The starting design was a nanobody directed at a DUF995 domain-containing protein from Comamonadaceae. It sat against a patch of the target's strands and loops, using all three CDRs and part of its framework.

Target sequence: MFTRYAISALLCIAAVPAVSEESAPVQSRVFLSKAEIETTLIGKPIISSNLSTGMVSRWQFYSDGRVDFVNQSGPGKASGKWVLNPDGSMCVTMISRTGCRYWFRNEKDGGIANAQTREPNAPTVAEIRFE

Starting nanobody: QVQLQESGGGLVQAGGSLRLSCTTSGLTFRIITVSWFRQAPGEEREFVGAIRRDSGSTDYADSVKGRFTISRDNAKNTFYLQMNSLKTEDTAVYYCAALARAPGVPYVLYRYWGQGTQVTVSS

In silico complex, binder last:
């Protein structure tokens, strides 16, 4: 008779589900208000990691509405303007392109990230850390 | 840690095709995104395209859209760059890179690079 150890190991392995969870994390998001965005993001350089492209970039948002961008995955620097809207979105315009994001804190780990909408299951676009 | 190794580079005529592989090892379950970059002599490194490990969603630089396709085989921990309709301007060292979550450190993502593989497109 063959060993029972192999059967037990196979049962443990076979019970592991394969889950693809990249559309949105199943965790609580606390979206930042306009005031919280100002105190949290403005004036501090940040390193942003885009989860779709894997690109890493350095951003600095200035209190006068300017923003600087430096690509850290390749070439490129850019400057632009940012605005905060009453709904808590932050819109950045660079070289005629405008993109808007909603900023949130993940309660599980305290990390700051953003998404294109406030929908609870909206995909995370980028996660940041402070320099 | 995550390690990456590219393979499949070589010499190919303009208009031809080549498939690169990126084999990943180590803590591969932490990988979020695998990306391809390229660097020609005297040039800065340039984004080519990326794929999300779990969903398979892709993104491409405008210069390669319609010609290059990224795919994955999660069972083999391998990612592919299919390059079609190659031009001499595609000559470069090609790198794969992974964006992966750091163990035990919240909101920190590490980027890991392969060593590169040479692609040369002759006219």
């Amino acid at each position: 008779m063959f060993t029972r150890y192999a059967i037990s190991a196979l049962l443990c392995i076979a019970a592991v589900p394969a889950v693809s969870e990249e559309s949105a994390p199943v965790q609580s998001r606390v979206f930042l208000s306009k005031a919280e965005i100002e105190t949290t993001l403005i004036g501090k350089p940040i390193i942003s990691s885009n989860l779709s492209t894997g690109m890493v970039s350095r951003w600095q948002f200035y209190s006068d509405g300017r923003v600087d961008f430096v690509n850290q995955s390749g070439p490129g620097k850019a400057s632009g303007k940012w605005v905060l809207n009453p709904d808590g979105s932050m819109c950045v315009t660079m070289i005629s392109r405008t993109g808007c994001r909603y900023w949130f804190r993940n309660e599980k780990d305290g990390g700051i990230a953003n998404a294109q909408t406030r929908e609870p299951n909206a995909p995370t676009v980028a996660e940041i850390r402070f320099e | 840690q995550v390690q990456l190794q590219e393979s499949g580079g070589g010499l190919v005529q303009a208009g031809g095709s080549l498939r690169l592989s990126c084999t990943t090892s180590g803590l591969t379950f932490r990988i979020i995104t695998v990306s391809w970059f390229r660097q020609a002599p005297g040039e800065e490194r340039e984004f080519v395209g990326a794929i999300r490990r779990d969903s398979g969603s892709t993104d491409y630089a405008d210069s390669v859209k319609g010609r290059f396709t990224i795919s994955r085989d999660n069972a083999k921990n391998t990612f592919y760059l299919q390059m079609n309709s190659l031009k001499t301007e595609d000559t470069a060292v090609y790198y794969c890179a992974a964006l992966a979550r750091a163990p035990g450190v919240p909101y920190v993502l590490y980027r890991y690079w392969g060593q590169g593989t040479q692609v040369t497109v002759s006219s």

Numbering runs sequentially along each chain, not by an antibody scheme. All structures and binding outcomes here were computed, and none was measured at the bench.

The site centred on the target's stretch from S49 to V56, which includes a loop formed by L51, S52 and T53. Binder T33 and S35 hydrogen-bonded to that loop's backbone, while binder I32, F47, A50, R52 and L99 gathered around it. Framework residues F37 and E44 met target S73 and P75, respectively. From CDR3, R111 reached target V56, Q72 and S73, R101 formed a salt bridge with target E127, and L109 lay against target S49 and E127. Each mutant was made from the current lead, initially this design, and compared with it.

## S35->I

Replacing binder S35 in CDR1 with isoleucine gave a far poorer predicted binder. The serine had hydrogen-bonded to the backbone of target T53, and the mutant could not be placed reliably. Isoleucine is branched and nonpolar, so it may have crowded the loop while offering its backbone no partner.

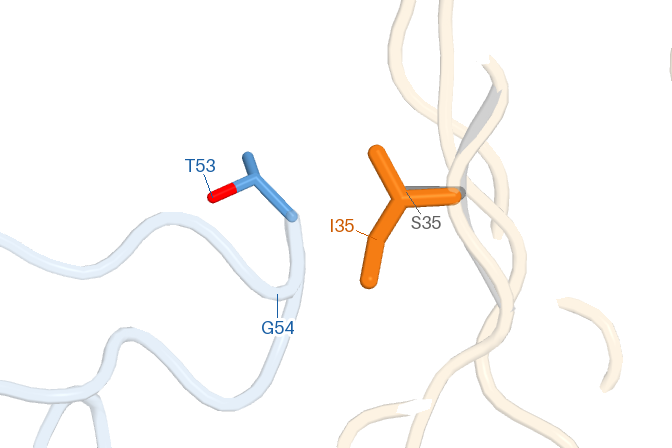
S35->I is overlaid on the earlier pose near target T53 and G54, with the old side chain gray, the new one orange and target residues blue. Only one of the repeated predictions is pictured each time, with dashes for its possible hydrogen bonds; the text goes by what most predictions agree on, which may be fewer bonds.

## S35->N

With asparagine in place of binder S35, predicted affinity decreased. The amide kept the hydrogen bond to the backbone of target T53, so that bond alone was not enough to match serine. The extra bulk was a plausible cost.

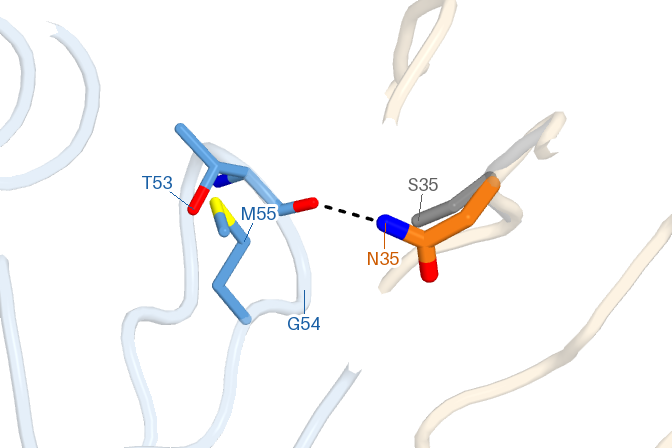
S35->N is shown with target T53, G54 and M55.

## P106->T

The CDR3 replacement P106->T came out ahead in the prediction. Proline had rested against target D109, whereas threonine made no consistent contact with the target. The contacts therefore did not explain the gain, though removing proline's backbone restraint may have let the loop settle more comfortably. This mutant became the current lead.

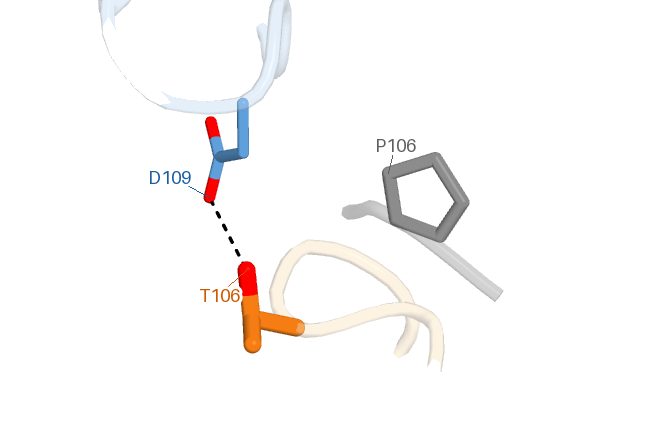
P106->T is shown beside target D109.

## R111->Y

Changing binder R111 in CDR3 to tyrosine had a strongly negative predicted effect. Arginine had lain against target V56 and S73 and hydrogen-bonded to the latter; with tyrosine, no dependable arrangement emerged. A rigid ring probably could not follow the path of the flexible, polar chain.

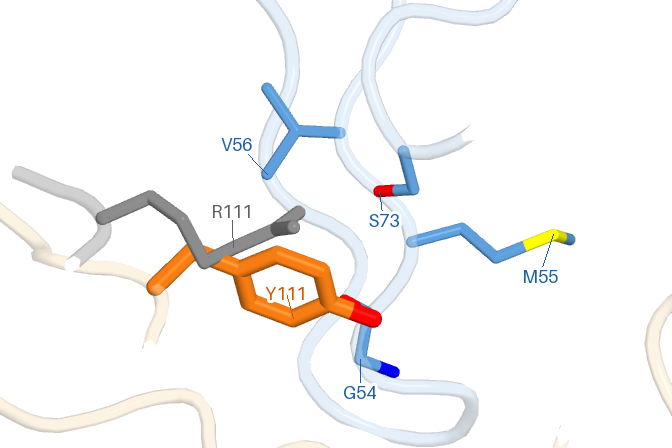
R111->Y is shown among target G54, M55, V56 and S73.

## R52->M

The CDR2 mutant R52->M was expected to be a much weaker binder. Arginine had leaned on target L51, and the mutant's position on the target was uncertain. Methionine should suit a leucine neighbour, so the loss suggested that arginine's charged, hydrogen-bonding tip mattered in a way that this contact did not reveal.

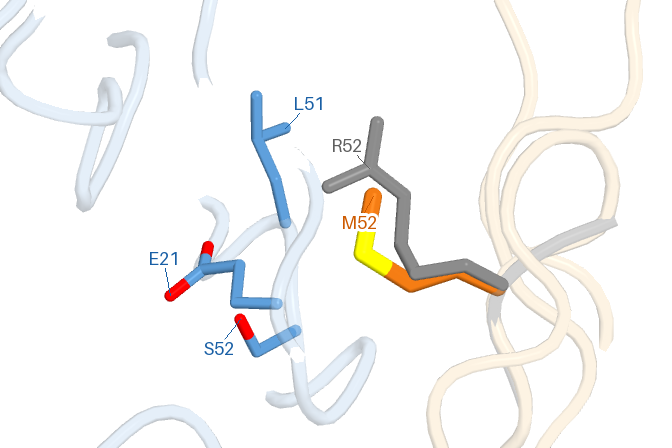
R52->M is overlaid on the earlier pose near target E21, L51 and S52.

## V108->W

Tryptophan in place of binder V108 in CDR3 came out far behind in the prediction. Valine had only grazed target R129, and the mutant yielded no trustworthy complex. A light contact need not mean spare room: the large indole may have collided with the target or distorted CDR3.

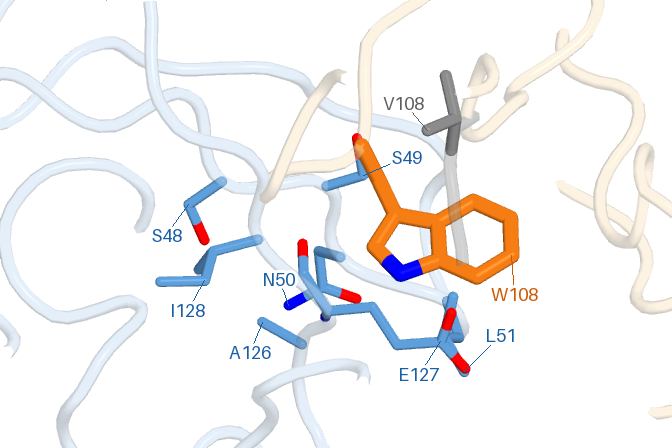
V108->W is overlaid on the earlier pose near target S49, N50, L51 and E127.

## R52->G

Predicted affinity decreased sharply when binder R52 became glycine. The side chain that had met target L51 was gone, and the binding mode was left unresolved. Since methionine had also fared badly, neither a greasy chain nor an empty space appeared to substitute for arginine.

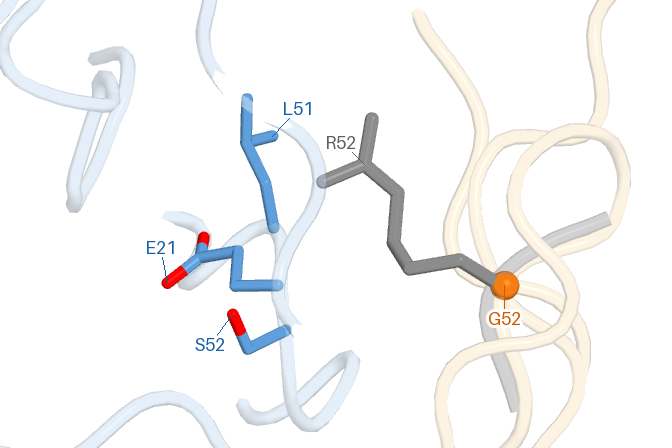
R52->G is overlaid on the earlier pose near target E21, L51 and S52.

## L99->T

The replacement L99->T in CDR3 produced a much poorer predicted binder. Leucine had fitted against target S49 and G54, and the mutant found no convincing place on the target. A glycine leaves the target's backbone exposed for a nonpolar side chain to cover, and the shorter, more polar threonine probably could not fill that space.

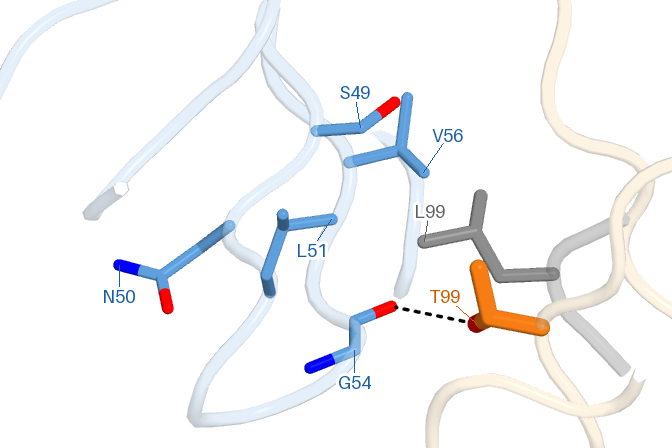
L99->T is shown with target S49, N50, L51, G54 and V56.

## Y107->G

Reducing binder Y107 in CDR3 to glycine left predicted affinity about the same. The ring had touched target D109 and G111, while glycine had no lasting contact. Elsewhere, binder R52 gained a hydrogen bond to the backbone of target L51, and binder W113 came against target S73. The ring thus seemed dispensable, or its loss was offset. The current lead kept its tyrosine.

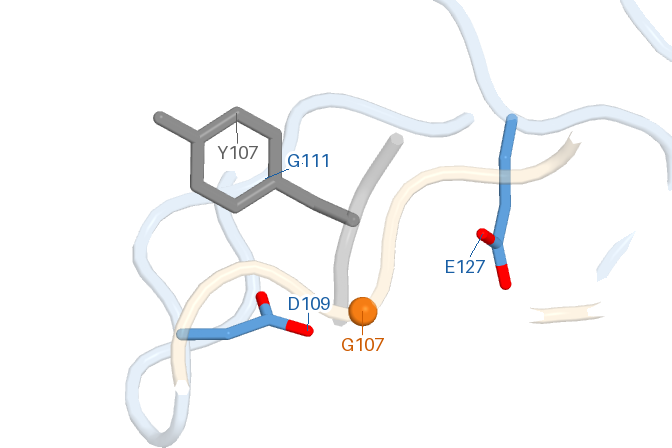
Y107->G is shown with target D109, G111 and E127.

## S35->G

Glycine in place of binder S35 came out roughly level in the prediction. The hydrogen bond to target T53 disappeared, glycine made no regular contact, and the nanobody adopted a different pose. Across the replacements here, added bulk seemed costlier than a missing bond, although the altered pose complicated that comparison. Serine was retained.

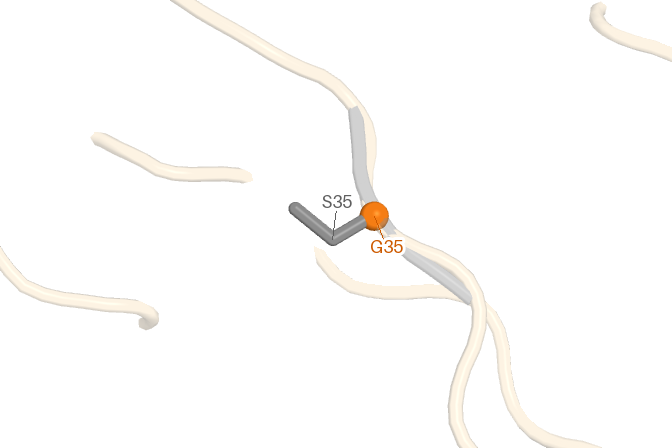
S35->G is shown with no target residue near enough to be drawn.

## L109->S

For the CDR3 replacement L109->S, the predicted effect was negative. Leucine had nestled against target S49 and E127, with its backbone hydrogen-bonded to target R129. Serine sustained none of this, and the pose shifted.

New hydrogen bonds joined binder R52 to target S52, the binder V108 backbone to target S49, and binder Y110 to the target G54 backbone. However, binder T33 lost its contact with target G54, binder S35 its bond to target T53, and binder E44 its contact with target P75. The leucine's nonpolar bulk probably helped hold the whole interface in register.

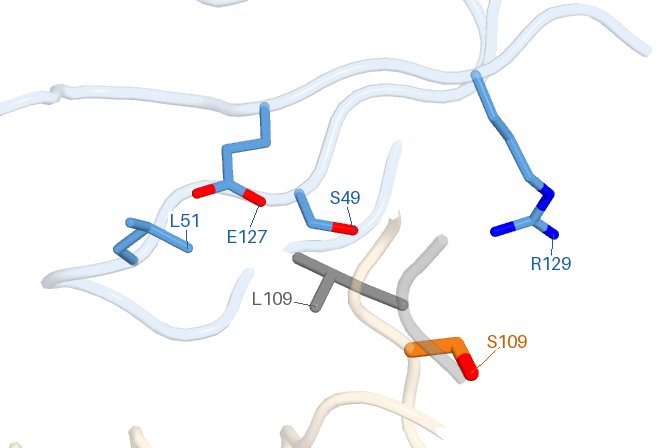
L109->S is shown with target S49, L51, E127 and R129.

## A50->Q

With A50->Q in CDR2, the nanobody fell far behind in the prediction. Alanine's methyl group had sat against target T53, and the glutamine mutant could not be positioned with any certainty. The likely explanation was that the target loop approached too closely to admit a long side chain.

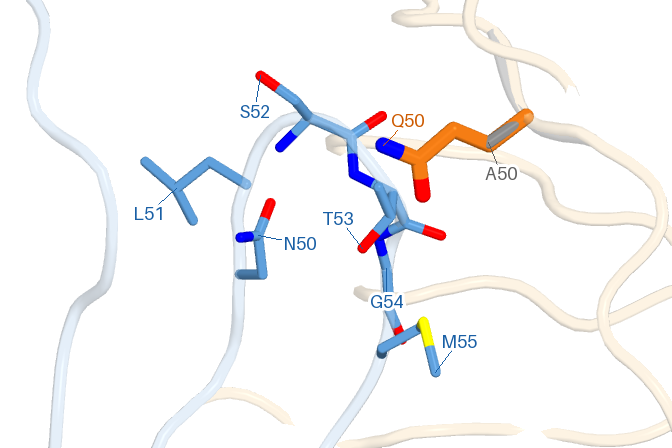
A50->Q is overlaid on the earlier pose beside the target stretch from N50 to M55.

## R111->Q

Exchanging binder R111 for glutamine increased predicted affinity. Glutamine kept the contact with target V56 and the hydrogen bond to target S73, and added a bond to the backbone of target G54. Binder F37 also gained contact with target M55, binder Y110 with target R129, and binder W113 with target S73.

Arginine had made no salt bridge here, so its charge may have offered little. A shorter, neutral amide apparently suited these polar groups while keeping the flexibility that tyrosine lacked. The mutant, which also carried T106, became the current lead.

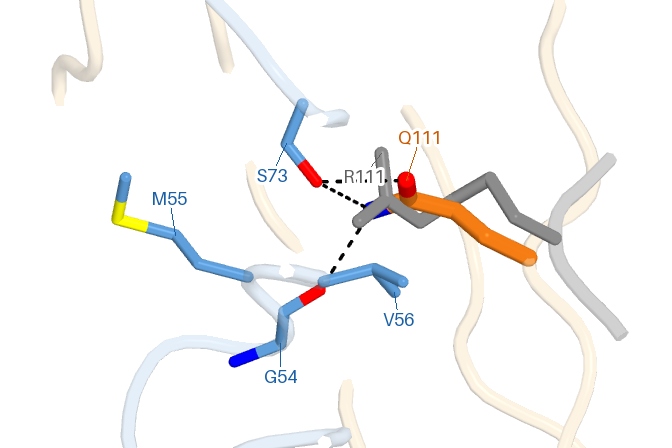
R111->Q is shown among target G54, M55, V56 and S73.

## Y110->P

Proline in place of binder Y110 in CDR3 was expected to give a far weaker binder. Tyrosine had lain along target R129, and no reliable complex was obtained for the mutant. Proline both removes an aromatic surface suited to arginine and constrains the backbone, and either could have been responsible.

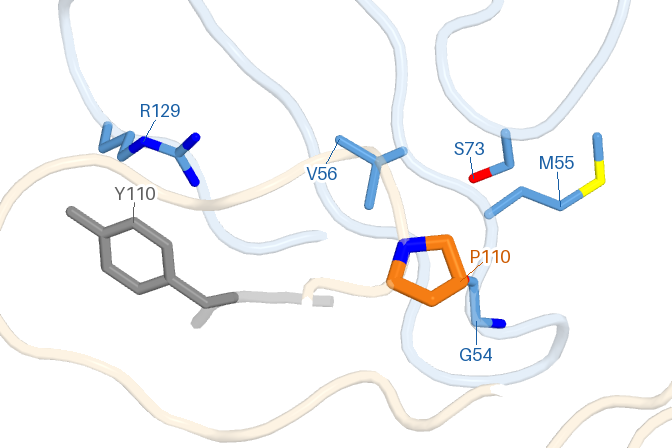
Y110->P is overlaid on the earlier pose near target G54, V56, S73 and R129.

## D59->F

The CDR2 replacement D59->F made a better predicted binder. Aspartate had only brushed target T53, whereas phenylalanine settled against it, and binder R52 gained a salt bridge with target E22. The ring could cover threonine's methyl group, and removing a nearby negative charge may also have freed the arginine to pair with the target. This became the current lead, with T106 and Q111 retained.

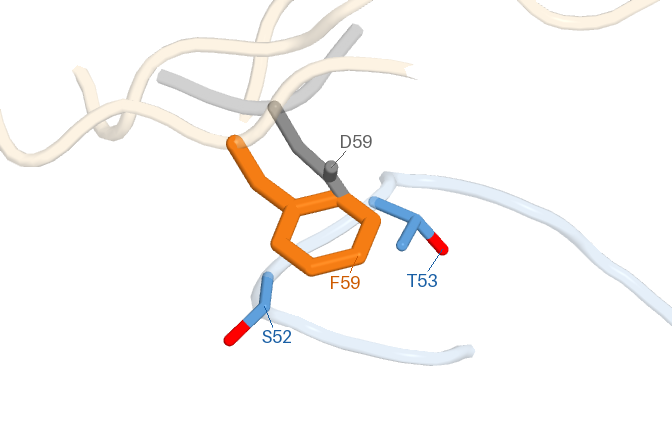
D59->F is shown beside target S52 and T53.

## R52->F

When binder R52 became phenylalanine, predicted affinity decreased steeply. The ring could not reproduce the salt bridge with target E22, and the mutant's placement was doubtful. Yet methionine and glycine had been just as unsuitable before that bridge appeared, so arginine's long, polar reach probably mattered beyond any single pairing.

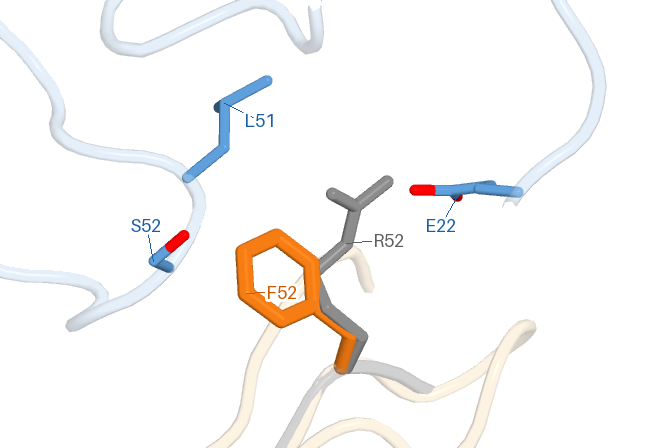
R52->F is overlaid on the earlier pose near target E22, L51 and S52.

## I32->H

Histidine in place of binder I32 in CDR1 had an essentially neutral predicted effect. In the current lead, isoleucine only skimmed target L51, and histidine made fuller contact with it. That brought no evident benefit, perhaps because the position lay at the rim of the interface. Isoleucine stayed.

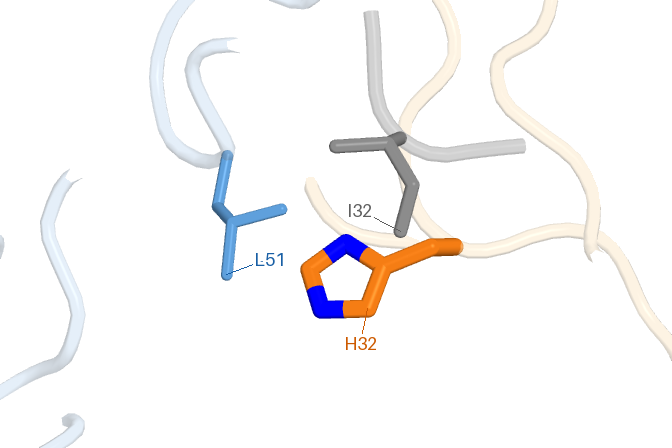
I32->H is shown beside target L51.

## I32->A

Trimming binder I32 to alanine gave neither a better nor a poorer predicted binder. Like isoleucine, alanine made only glancing contact with target L51, which binder T33 now rested against. Binder R52 traded its salt bridge with target E22 for hydrogen bonds to target S52 and the target T124 backbone. Position 32 thus appeared tolerant, and the arginine seemed able to change partners. The current lead was unchanged.

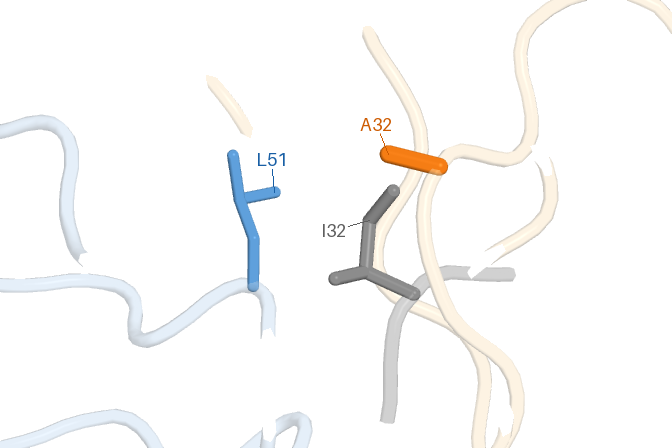
I32->A is shown beside target L51.

## The resulting design and its target

The best design overall carried D59->F, P106->T and R111->Q. It was a far better predicted binder than the starting nanobody, and its interface was modelled with confidence.

Final nanobody: QVQLQESGGGLVQAGGSLRLSCTTSGLTFRIITVSWFRQAPGEEREFVGAIRRDSGSTFYADSVKGRFTISRDNAKNTFYLQMNSLKTEDTAVYYCAALARAPGVTYVLYQYWGQGTQVTVSS

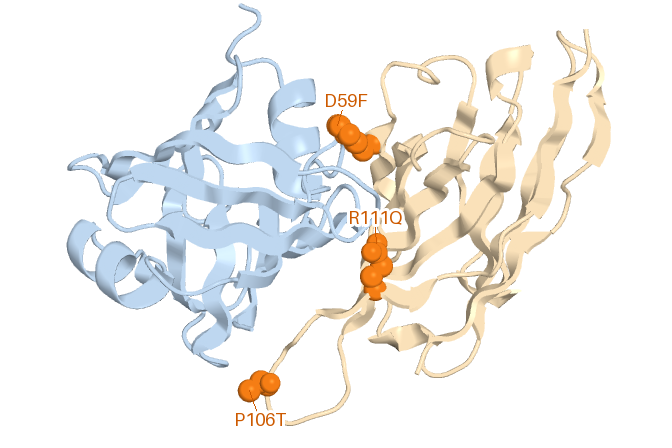
The whole final complex is shown with the target pale blue, the binder pale orange and the side chains that differ from the start as orange spheres.

The predictions favored a close fit around the target's S49 to V56 stretch. Facing target T53, that meant small side chains at binder positions 35 and 50 and a phenylalanine at 59. Leucines were preferred to smaller polar residues at binder 99, over target S49, L51 and G54, and at binder 109, against target S49 and E127. Binder 111 did best with a flexible, neutral amide bonding to target G54 and S73, and binder 52 with an arginine within reach of target E22 and the L51 loop. Tyrosine was favored over proline at binder 110, beside target R129, and threonine over proline at binder 106, for reasons the contacts left open.

Binder positions 32 and 107 tolerated the replacements tried. The contacts of binder T33, F37, E44, F47 and R101 were present in both the starting and final designs but were never tested directly, nor was the potentially repulsive approach of binder D54 to target E22. The predictions argued against adding bulk at binder 35, 50 or 108, placing a tyrosine ring at 111 or a proline at 110, shrinking either leucine to a polar residue, or giving up the arginine at 52.